# Designing a nanobody against a Caldithrix periplasmic heavy metal sensor

The target is a periplasmic heavy metal sensor from Caldithrix sp., or possibly one domain of it.

Target sequence: MRISNSVLKHTGLCCTIILFTLVGTILGQPRRRTLPDSSEIGVMVDTLAANLTLSDSVKSKVNRVYFASFTELKKELGGNRDDFRAMRNIRREITEKREKDTMALLNDKQKKAFTKIIEKRHNQMRERMKERRRQF

Starting nanobody, numbered sequentially along the chain: QVQLQESGGGLVQAGGSLRLSCAASGRLFSDDIMAWFRQTPGKEREFVAAINLSGTTTLYADSVKGRLTISRGNAKNTVSLQMNVLKPDDTAVYYCAALSDDAADPQTYWGQGTQVTVSS

Folding the sequences together gives this model.
Amino acid sequence: MRISNSVLKHTGLCCTIILFTLVGTILGQPRRRTLPDSSEIGVMVDTLAANLTLSDSVKSKVNRVYFASFTELKKELGGNRDDFRAMRNIRREITEKREKDTMALLNDKQKKAFTKIIEKRHNQMRERMKERRRQF
Amino acid sequence: QVQLQESGGGLVQAGGSLRLSCAASGRLFSDDIMAWFRQTPGKEREFVAAINLSGTTTLYADSVKGRLTISRGNAKNTVSLQMNVLKPDDTAVYYCAALSDDAADPQTYWGQGTQVTVSS
Repeated sequence: MRISNSVLKHTGLCCTIILFTLVGTILGQPRRRTLPDSSEIGVMVDTLAANLTLSDSVKSKVNRVYFASFTELKKELGGNRDDFRAMRNIRREITEKREKDTMALLNDKQKKAFTKIIEKRHNQMRERMKERRRQF
Repeated sequence: QVQLQESGGGLVQAGGSLRLSCAASGRLFSDDIMAWFRQTPGKEREFVAAINLSGTTTLYADSVKGRLTISRGNAKNTVSLQMNVLKPDDTAVYYCAALSDDAADPQTYWGQGTQVTVSS
């Protein structure tokens, strides 16, 4: 596509900025969204352990549940699935299994606390979906 | 989708202070975690501090306890990292992260990072 000299001068500055930004994003920027690595999983578990007042023994078991869960998730998403519904279902199933396996390690008081965390997350998601429908 | 934006980095002399800020947009839940990690060239990213968005739980790496303080910021889904008595070893790119355990999309979201440089 041919661009006139006048348009090229003004568009050239804009195009240079856009091209530089795209190259910088591709080459120099970390990915903005990733599956958690081992240190991030550790922070998730440490925070949950503090919230639920877990013993060191139970915390270690929860850590193993979380690490196994995210390892499985990486494996399943690495299968190059194109079906968005199937991938969403896989994420949900693996996350729900993680929650169930974690729940099984807790005493009754800790189970009640963890259930409230899960319910609060579910309610907030429902409220966001309700707001989204109201806007349309 | 969650987007994170860090601010407040810069150059400071040893013993000085900086305050980093991070604002998150998008879908976060009150028990989700916002955290700071840092990275120097050639090394793995290192945990610094974390807070859940309800503000009931904070965590710190041993190397920063007593010097760095994470807190919720004034704006919704904003966290701050007050950095005091800075040392040259604190020089790094500091990344804000949101650690989401959302059943629909369990992910870690990252900001672009802000450089902190502590000169002797």

All structures and binding outcomes here are computed predictions, not measurements.

1. The binder's Asp32 forms a salt bridge with target Arg121, and its Leu99, in CDR3, rests against target Glu40, Val43 and Met44. Binder Ala50 and Ser100 only graze that patch. How would you describe the impact of D32I/A50I/L99D/S100V on binding? Prediction: strongly negative, most likely. No reliable bound pose emerges. Putting a charge at position 99 against a partly nonpolar, partly acidic patch is a plausible cause, but the four changes cannot be separated.

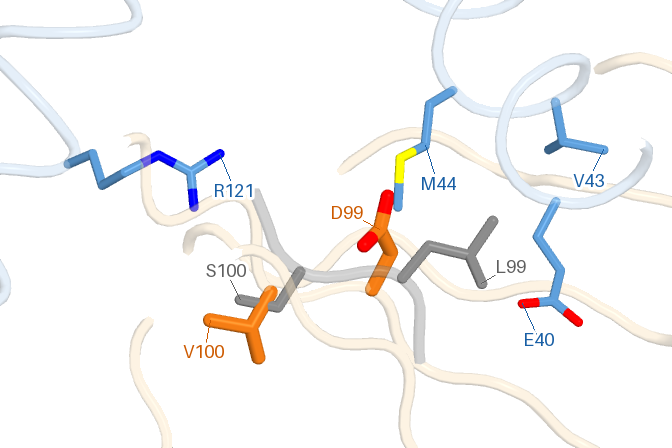
L99D and S100V on the earlier design's pose, with old side chains gray, new ones orange, and target Glu40, Val43, Met44 and Arg121 blue. These views use one predicted model apiece and draw its polar contacts as dashes; the text follows the consensus of the predictions, so the two can differ.

2. In CDR2, the binder's Leu59 lies against target Asp46 and Thr47. Does L59R leave the binder's affinity intact? Prediction: no, affinity drops. Arg59 forms a salt bridge with Asp46 but loses Thr47. An exposed charge pair may be too little compensation for the leucine's close fit.

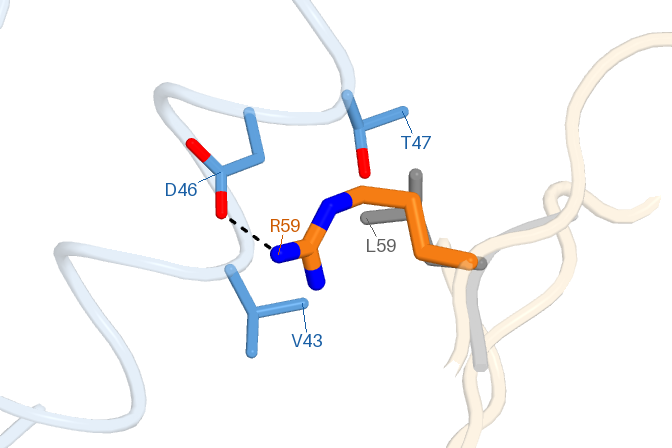
L59R beside target Val43, Asp46 and Thr47.

3. Return to the binder's Leu99, seated on target Glu40, Val43 and Met44. Does L99A, on its own, leave binding intact? Prediction: no, it impairs binding severely. The variant has no dependable pose. Alanine keeps the position nonpolar but removes most of its volume, which suggests that this spot needs filling.

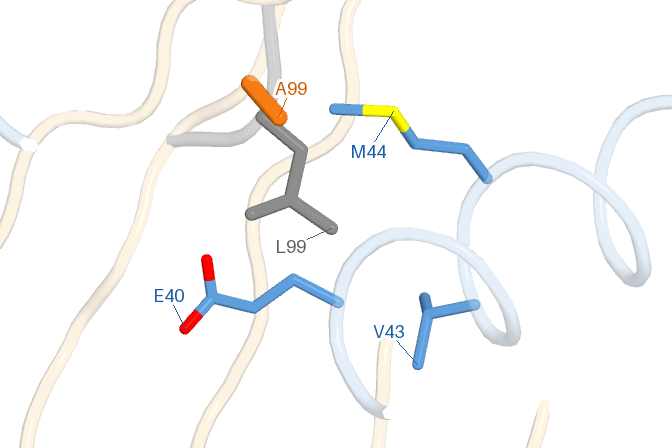
L99A on the earlier design's pose, with target Glu40, Val43 and Met44.

4. Besides Leu99 on that patch, the binder has Thr57 touching target Thr47 and hydrogen bonding to Asn51, Ala103 on target Thr95, and Pro106 against target Phe70 and Arg91. Does T57F/L99K/A103E/P106H bind more tightly than the working design, still the starting sequence? Prediction: no; binding is far weaker. The complex cannot be placed with confidence. Lysine probably suits position 99 poorly, though any of the other changes could contribute.

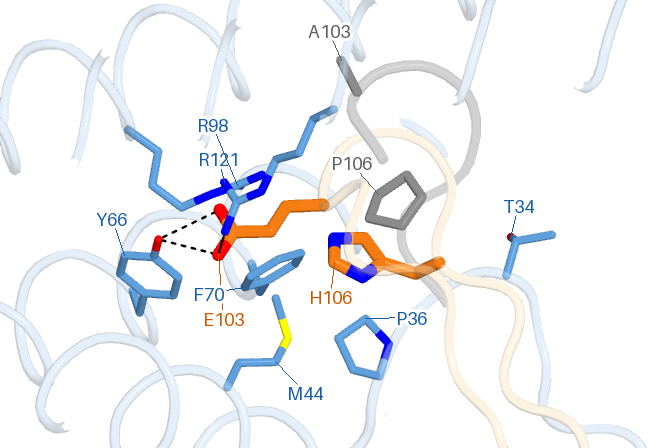
P106H and A103E, with target residues including Tyr66, Phe70, Arg98 and Arg121.

5. Consider again the binder's Leu59, on target Asp46 and Thr47. What is your call on L59H: keep, cut, or indifferent? Prediction: cut; binding worsens sharply. His59 retains Asp46 but not Thr47. Farther off, binder Asp101 loses its hydrogen bond to target Tyr66, and binder Ala103 comes away from target Thr95. Both polar replacements do worse, so leucine's shape and nonpolar surface may be what fits this helix.

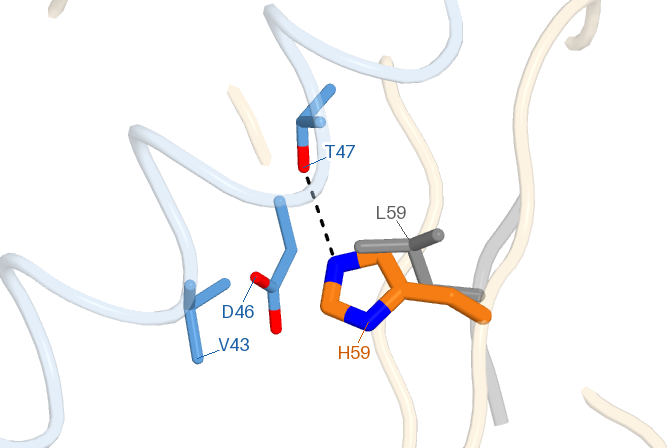
L59H beside target Val43, Asp46 and Thr47.

6. Binder Phe29 lies against target Arg121, Gln124 and Arg128, binder Thr56 brushes target Asn51, and binder Ala104 touches target Met125. The binder's Thr108 pairs backbones with target Thr34 and hydrogen bonds to Glu40. How would you describe the impact of F29S/T56D/A104E/T108L? Prediction: very negative, most likely. No convincing pose is found. Losing the aromatic ring at 29 or the hydroxyl at 108 could matter, but neither is isolated here.

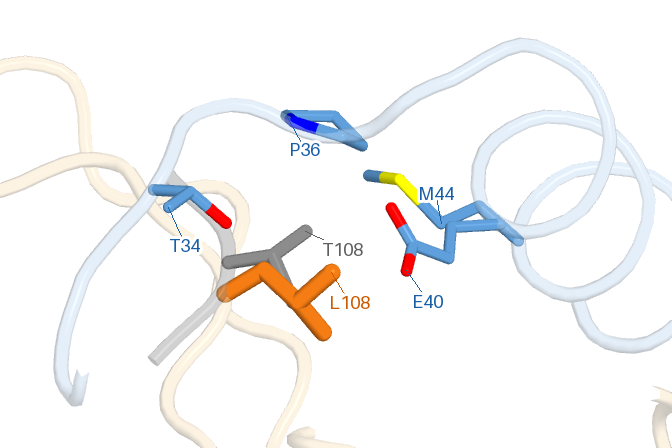
T108L with target Thr34, Pro36, Glu40 and Met44.

7. The binder's Leu99, against target Glu40, Val43 and Met44, now becomes its isomer. Does L99I leave affinity where it was? Prediction: no, affinity actually increases. Ile99 touches the same residues, so branching nearer the backbone may simply fit better. Elsewhere, binder Ala103 trades its packing against target Thr95 for a backbone hydrogen bond, and binder Asp101 loses its bond to target Tyr66. L99I enters the working design.

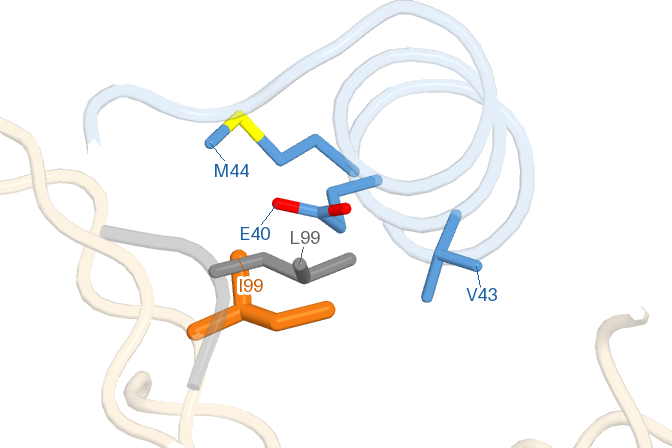
L99I with target Glu40, Val43 and Met44.

8. In this working design, binder Phe29 rests on target Gln124, and binder Ser30 skims target Lys120 and Gln124. The binder's Thr108 bonds to target Thr34 and Glu40, while its Tyr109 lies against target Arg33. Does F29M/S30R/T108L/Y109I leave binding intact? Prediction: no, it greatly impairs binding. There is no trustworthy pose to inspect. Both variants containing T108L fare badly, which casts suspicion on that change without establishing it as the cause.

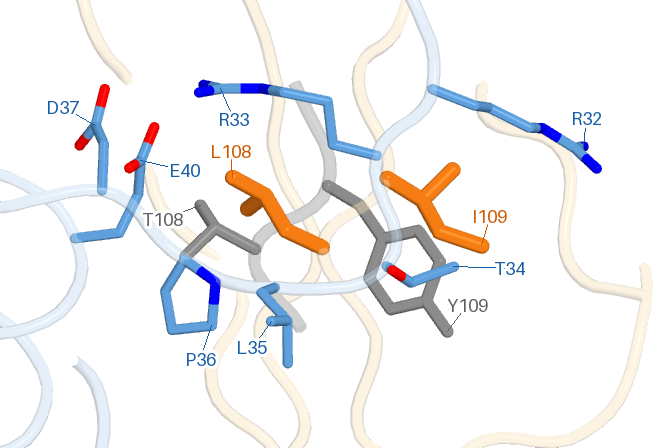
T108L and Y109I, with target residues including Arg32, Arg33, Thr34 and Glu40.

9. The binder's Asp102 forms a salt bridge with target Arg128. Does the D102S variant bind the target more tightly than the working design? Prediction: no, binding is essentially unchanged. Ser102 gives up the bridge and makes only glancing contact with target Thr95. The charge pair apparently adds little, perhaps because water competes for both partners. Asp102 stays.

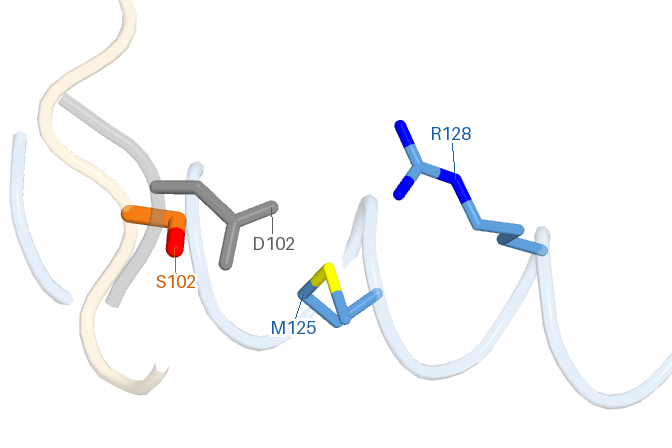
D102S with target Met125 and Arg128.

10. The binder's Asp32, in CDR1, has no persistent target contact in the working design. Keep, cut, or indifferent on D32W? Prediction: cut; binding becomes much worse. Trp32 merely grazes target Gln124 and Arg128, and binder Thr57 loses its contact with target Thr47. The large ring may disturb the loop or the binder's seating while gaining almost nothing.

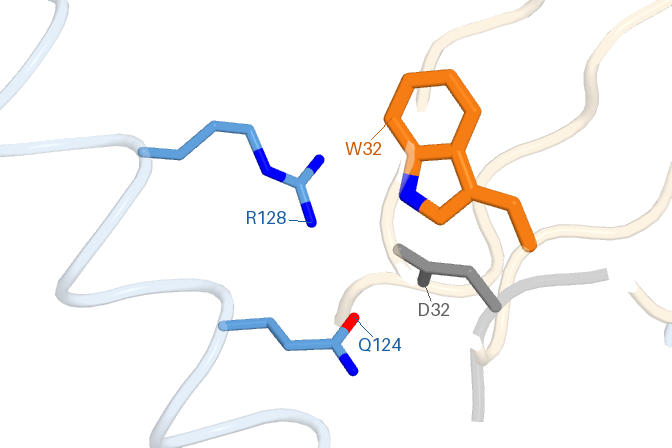
D32W with target Gln124 and Arg128.

11. Take a milder change at binder Asp32, which still lacks a steady partner. How would you describe the impact of D32Q? Prediction: negative, most likely. Gln32 finds no lasting contact either, and hydrogen bonds elsewhere are both gained and lost, so the contacts do not explain the decline. Together with D32W, this hints that aspartate's small size or negative charge is useful near this basic stretch of the target.

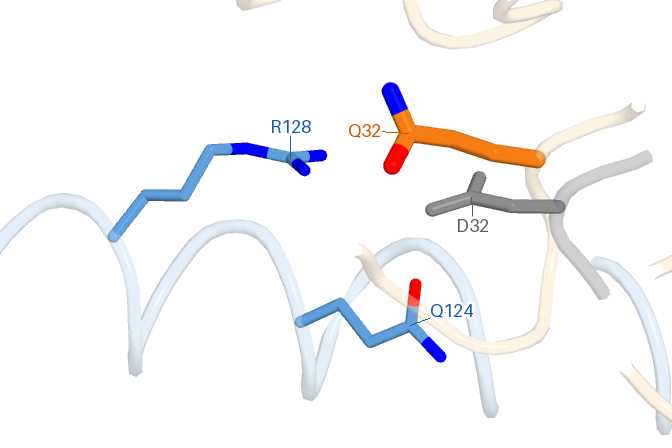
D32Q with target Gln124 and Arg128.

12. The binder's Ser100, in CDR3, also has no consistent contact with the target. Does S100R leave affinity unchanged? Prediction: no, affinity actually rises. Arg100 sits close to target Arg128, a pairing of like charges that would ordinarily be unfavorable. The contacts offer no explanation for the gain. S100R joins L99I in the working design.

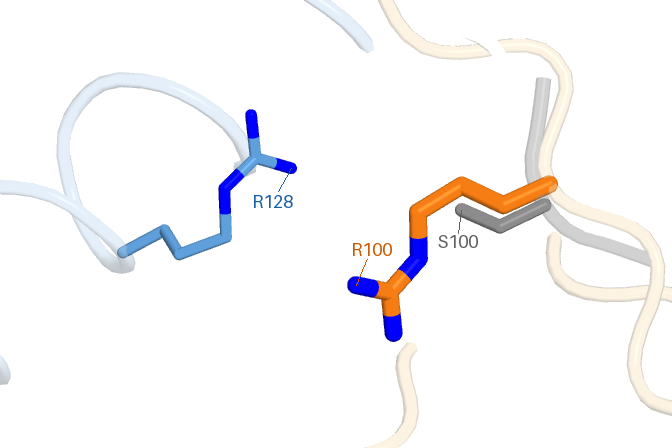
S100R with target Arg128.

13. The binder's Gln107 lies against target Arg33 and hydrogen bonds to it. Does Q107Y leave binding intact? Prediction: yes, essentially untouched. Tyr107 spreads across target Arg33, Thr34 and Leu35 but gives up the hydrogen bond, and several contacts elsewhere rearrange. Broader packing may roughly offset what is lost. The working design retains Gln107.

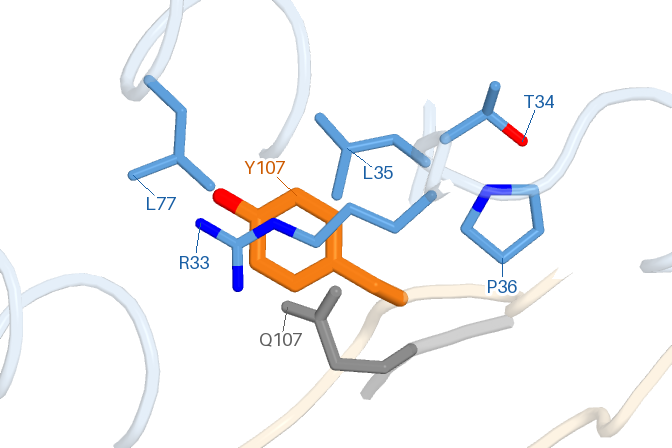
Q107Y with target Arg33, Thr34, Leu35, Pro36 and Leu77.

14. The ring of binder Phe29 rests on target Gln124. Does the F29G variant bind more tightly than the working design? Prediction: no; binding is weaker. Gly29 hardly reaches Gln124, and a new contact between binder Asp102 and target Met125 does not make up the difference. Glycine probably costs packing surface and may also loosen CDR1.

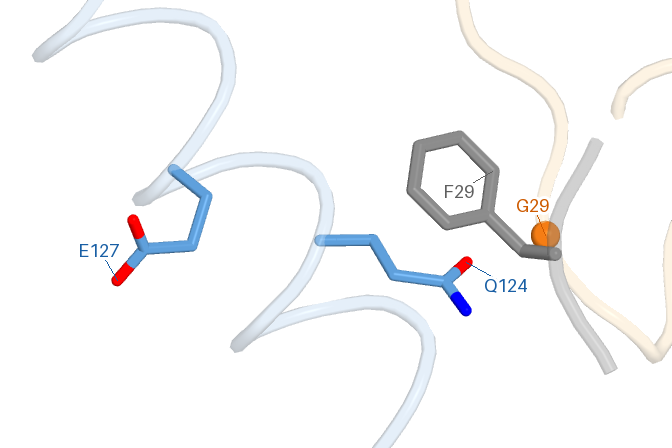
F29G with target Gln124 and Glu127.

15. The binder's Ile99 sits on target Glu40, Val43 and Met44. What is your call on I99F: keep, cut, or indifferent? Prediction: cut; binding worsens greatly. Phe99 loses Met44. Binder Ser30, Ile33 and Thr57 also lose contacts with target Lys120, Val43 and Thr47, respectively. Being nonpolar is evidently not enough: alanine seems too small for this site, and phenylalanine too bulky or too flat.

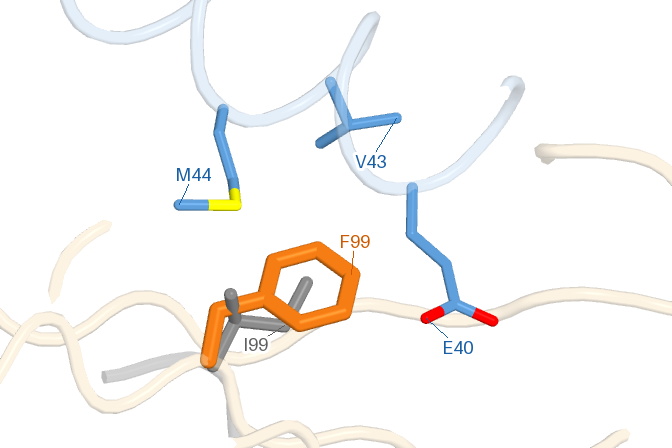
I99F with target Glu40, Val43 and Met44.

16. Binder Ser30 hydrogen bonds to target Lys120, and binder Thr57 touches target Thr47 and bonds to Asn51. The binder's Ala104 only brushes target Arg91, Thr95 and Met125, while its Gln107 bonds to target Arg33. How would you describe the impact of S30W/T57V/A104L/Q107Y? Prediction: positive, most likely. The pose shifts. Trp30 lies on target Ile117 and Lys120, Val57 on target Thr47 and Ala50, and Tyr107 along target Arg33 to Leu35. Leu104 reaches target Arg88, Met125, Arg128 and Met129, with a backbone hydrogen bond to Arg91. Binder Thr56 takes over the bond to target Asn51. Added nonpolar packing probably helps, but no single change can be credited, and Q107Y alone is neutral. All four are carried forward.

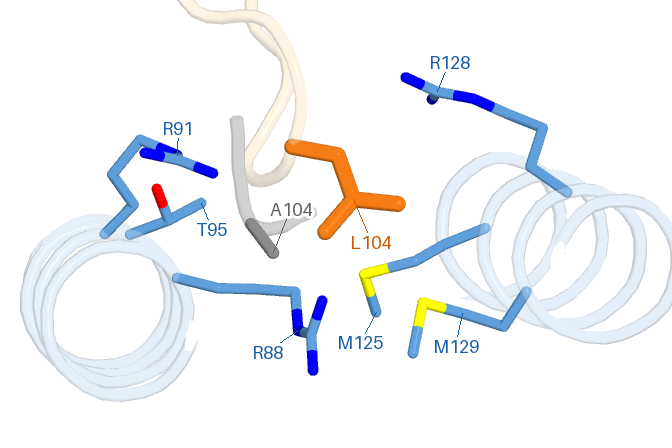
A104L with target Arg88, Arg91, Thr95, Met125, Arg128 and Met129.

The best design overall carries S30W/T57V/L99I/S100R/A104L/Q107Y. It is predicted to bind far better than the starting nanobody, through a confidently modelled interface.

Final sequence: QVQLQESGGGLVQAGGSLRLSCAASGRLFWDDIMAWFRQTPGKEREFVAAINLSGTVTLYADSVKGRLTISRGNAKNTVSLQMNVLKPDDTAVYYCAAIRDDALDPYTYWGQGTQVTVSS

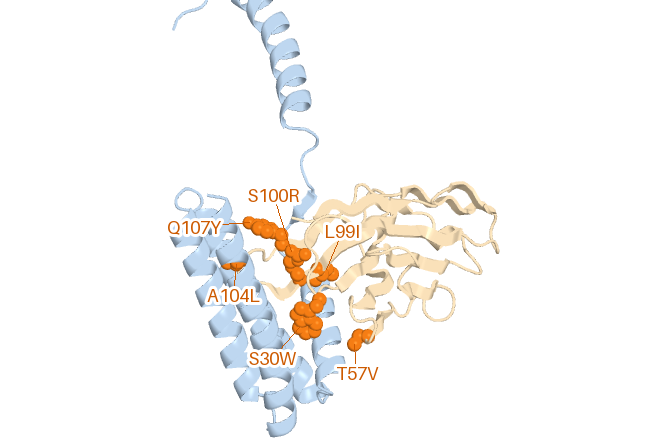
The whole final complex, with the target pale blue, the binder pale orange, and side chains that differ from the start as orange spheres.

What, then, does this target want from a binder? The predictions most clearly favor a medium-sized, branched, nonpolar side chain at binder position 99, against target Glu40, Val43 and Met44, with isoleucine ahead of leucine. They favor leucine over arginine or histidine at 59, beside target Asp46, and phenylalanine over glycine at 29, against target Gln124. They also prefer the binder's Asp32 and Arg100, for reasons the contacts leave unclear.

As a group, the binder's Trp30, Val57, Leu104 and Tyr107 are favored, plausibly because they cover nonpolar target side chains and the long carbon stems of lysine and arginine. The modelled interface also keeps a polar framework. Binder Thr108 and Trp110 pair backbones with target Thr34 and Arg32, Thr108 bonds to target Glu40, and binder Asp101 bridges to target Arg98 and Arg121. None of these binder residues is changed alone, so their importance is inferred from the structure.

The predictions argue against a tiny or aromatic residue at binder position 99, probably against a charge there, and against tryptophan or glutamine at 32. They also give little reason to chase salt bridges: gaining one at 59 accompanies weaker predicted binding, and losing one at 102 makes almost no difference.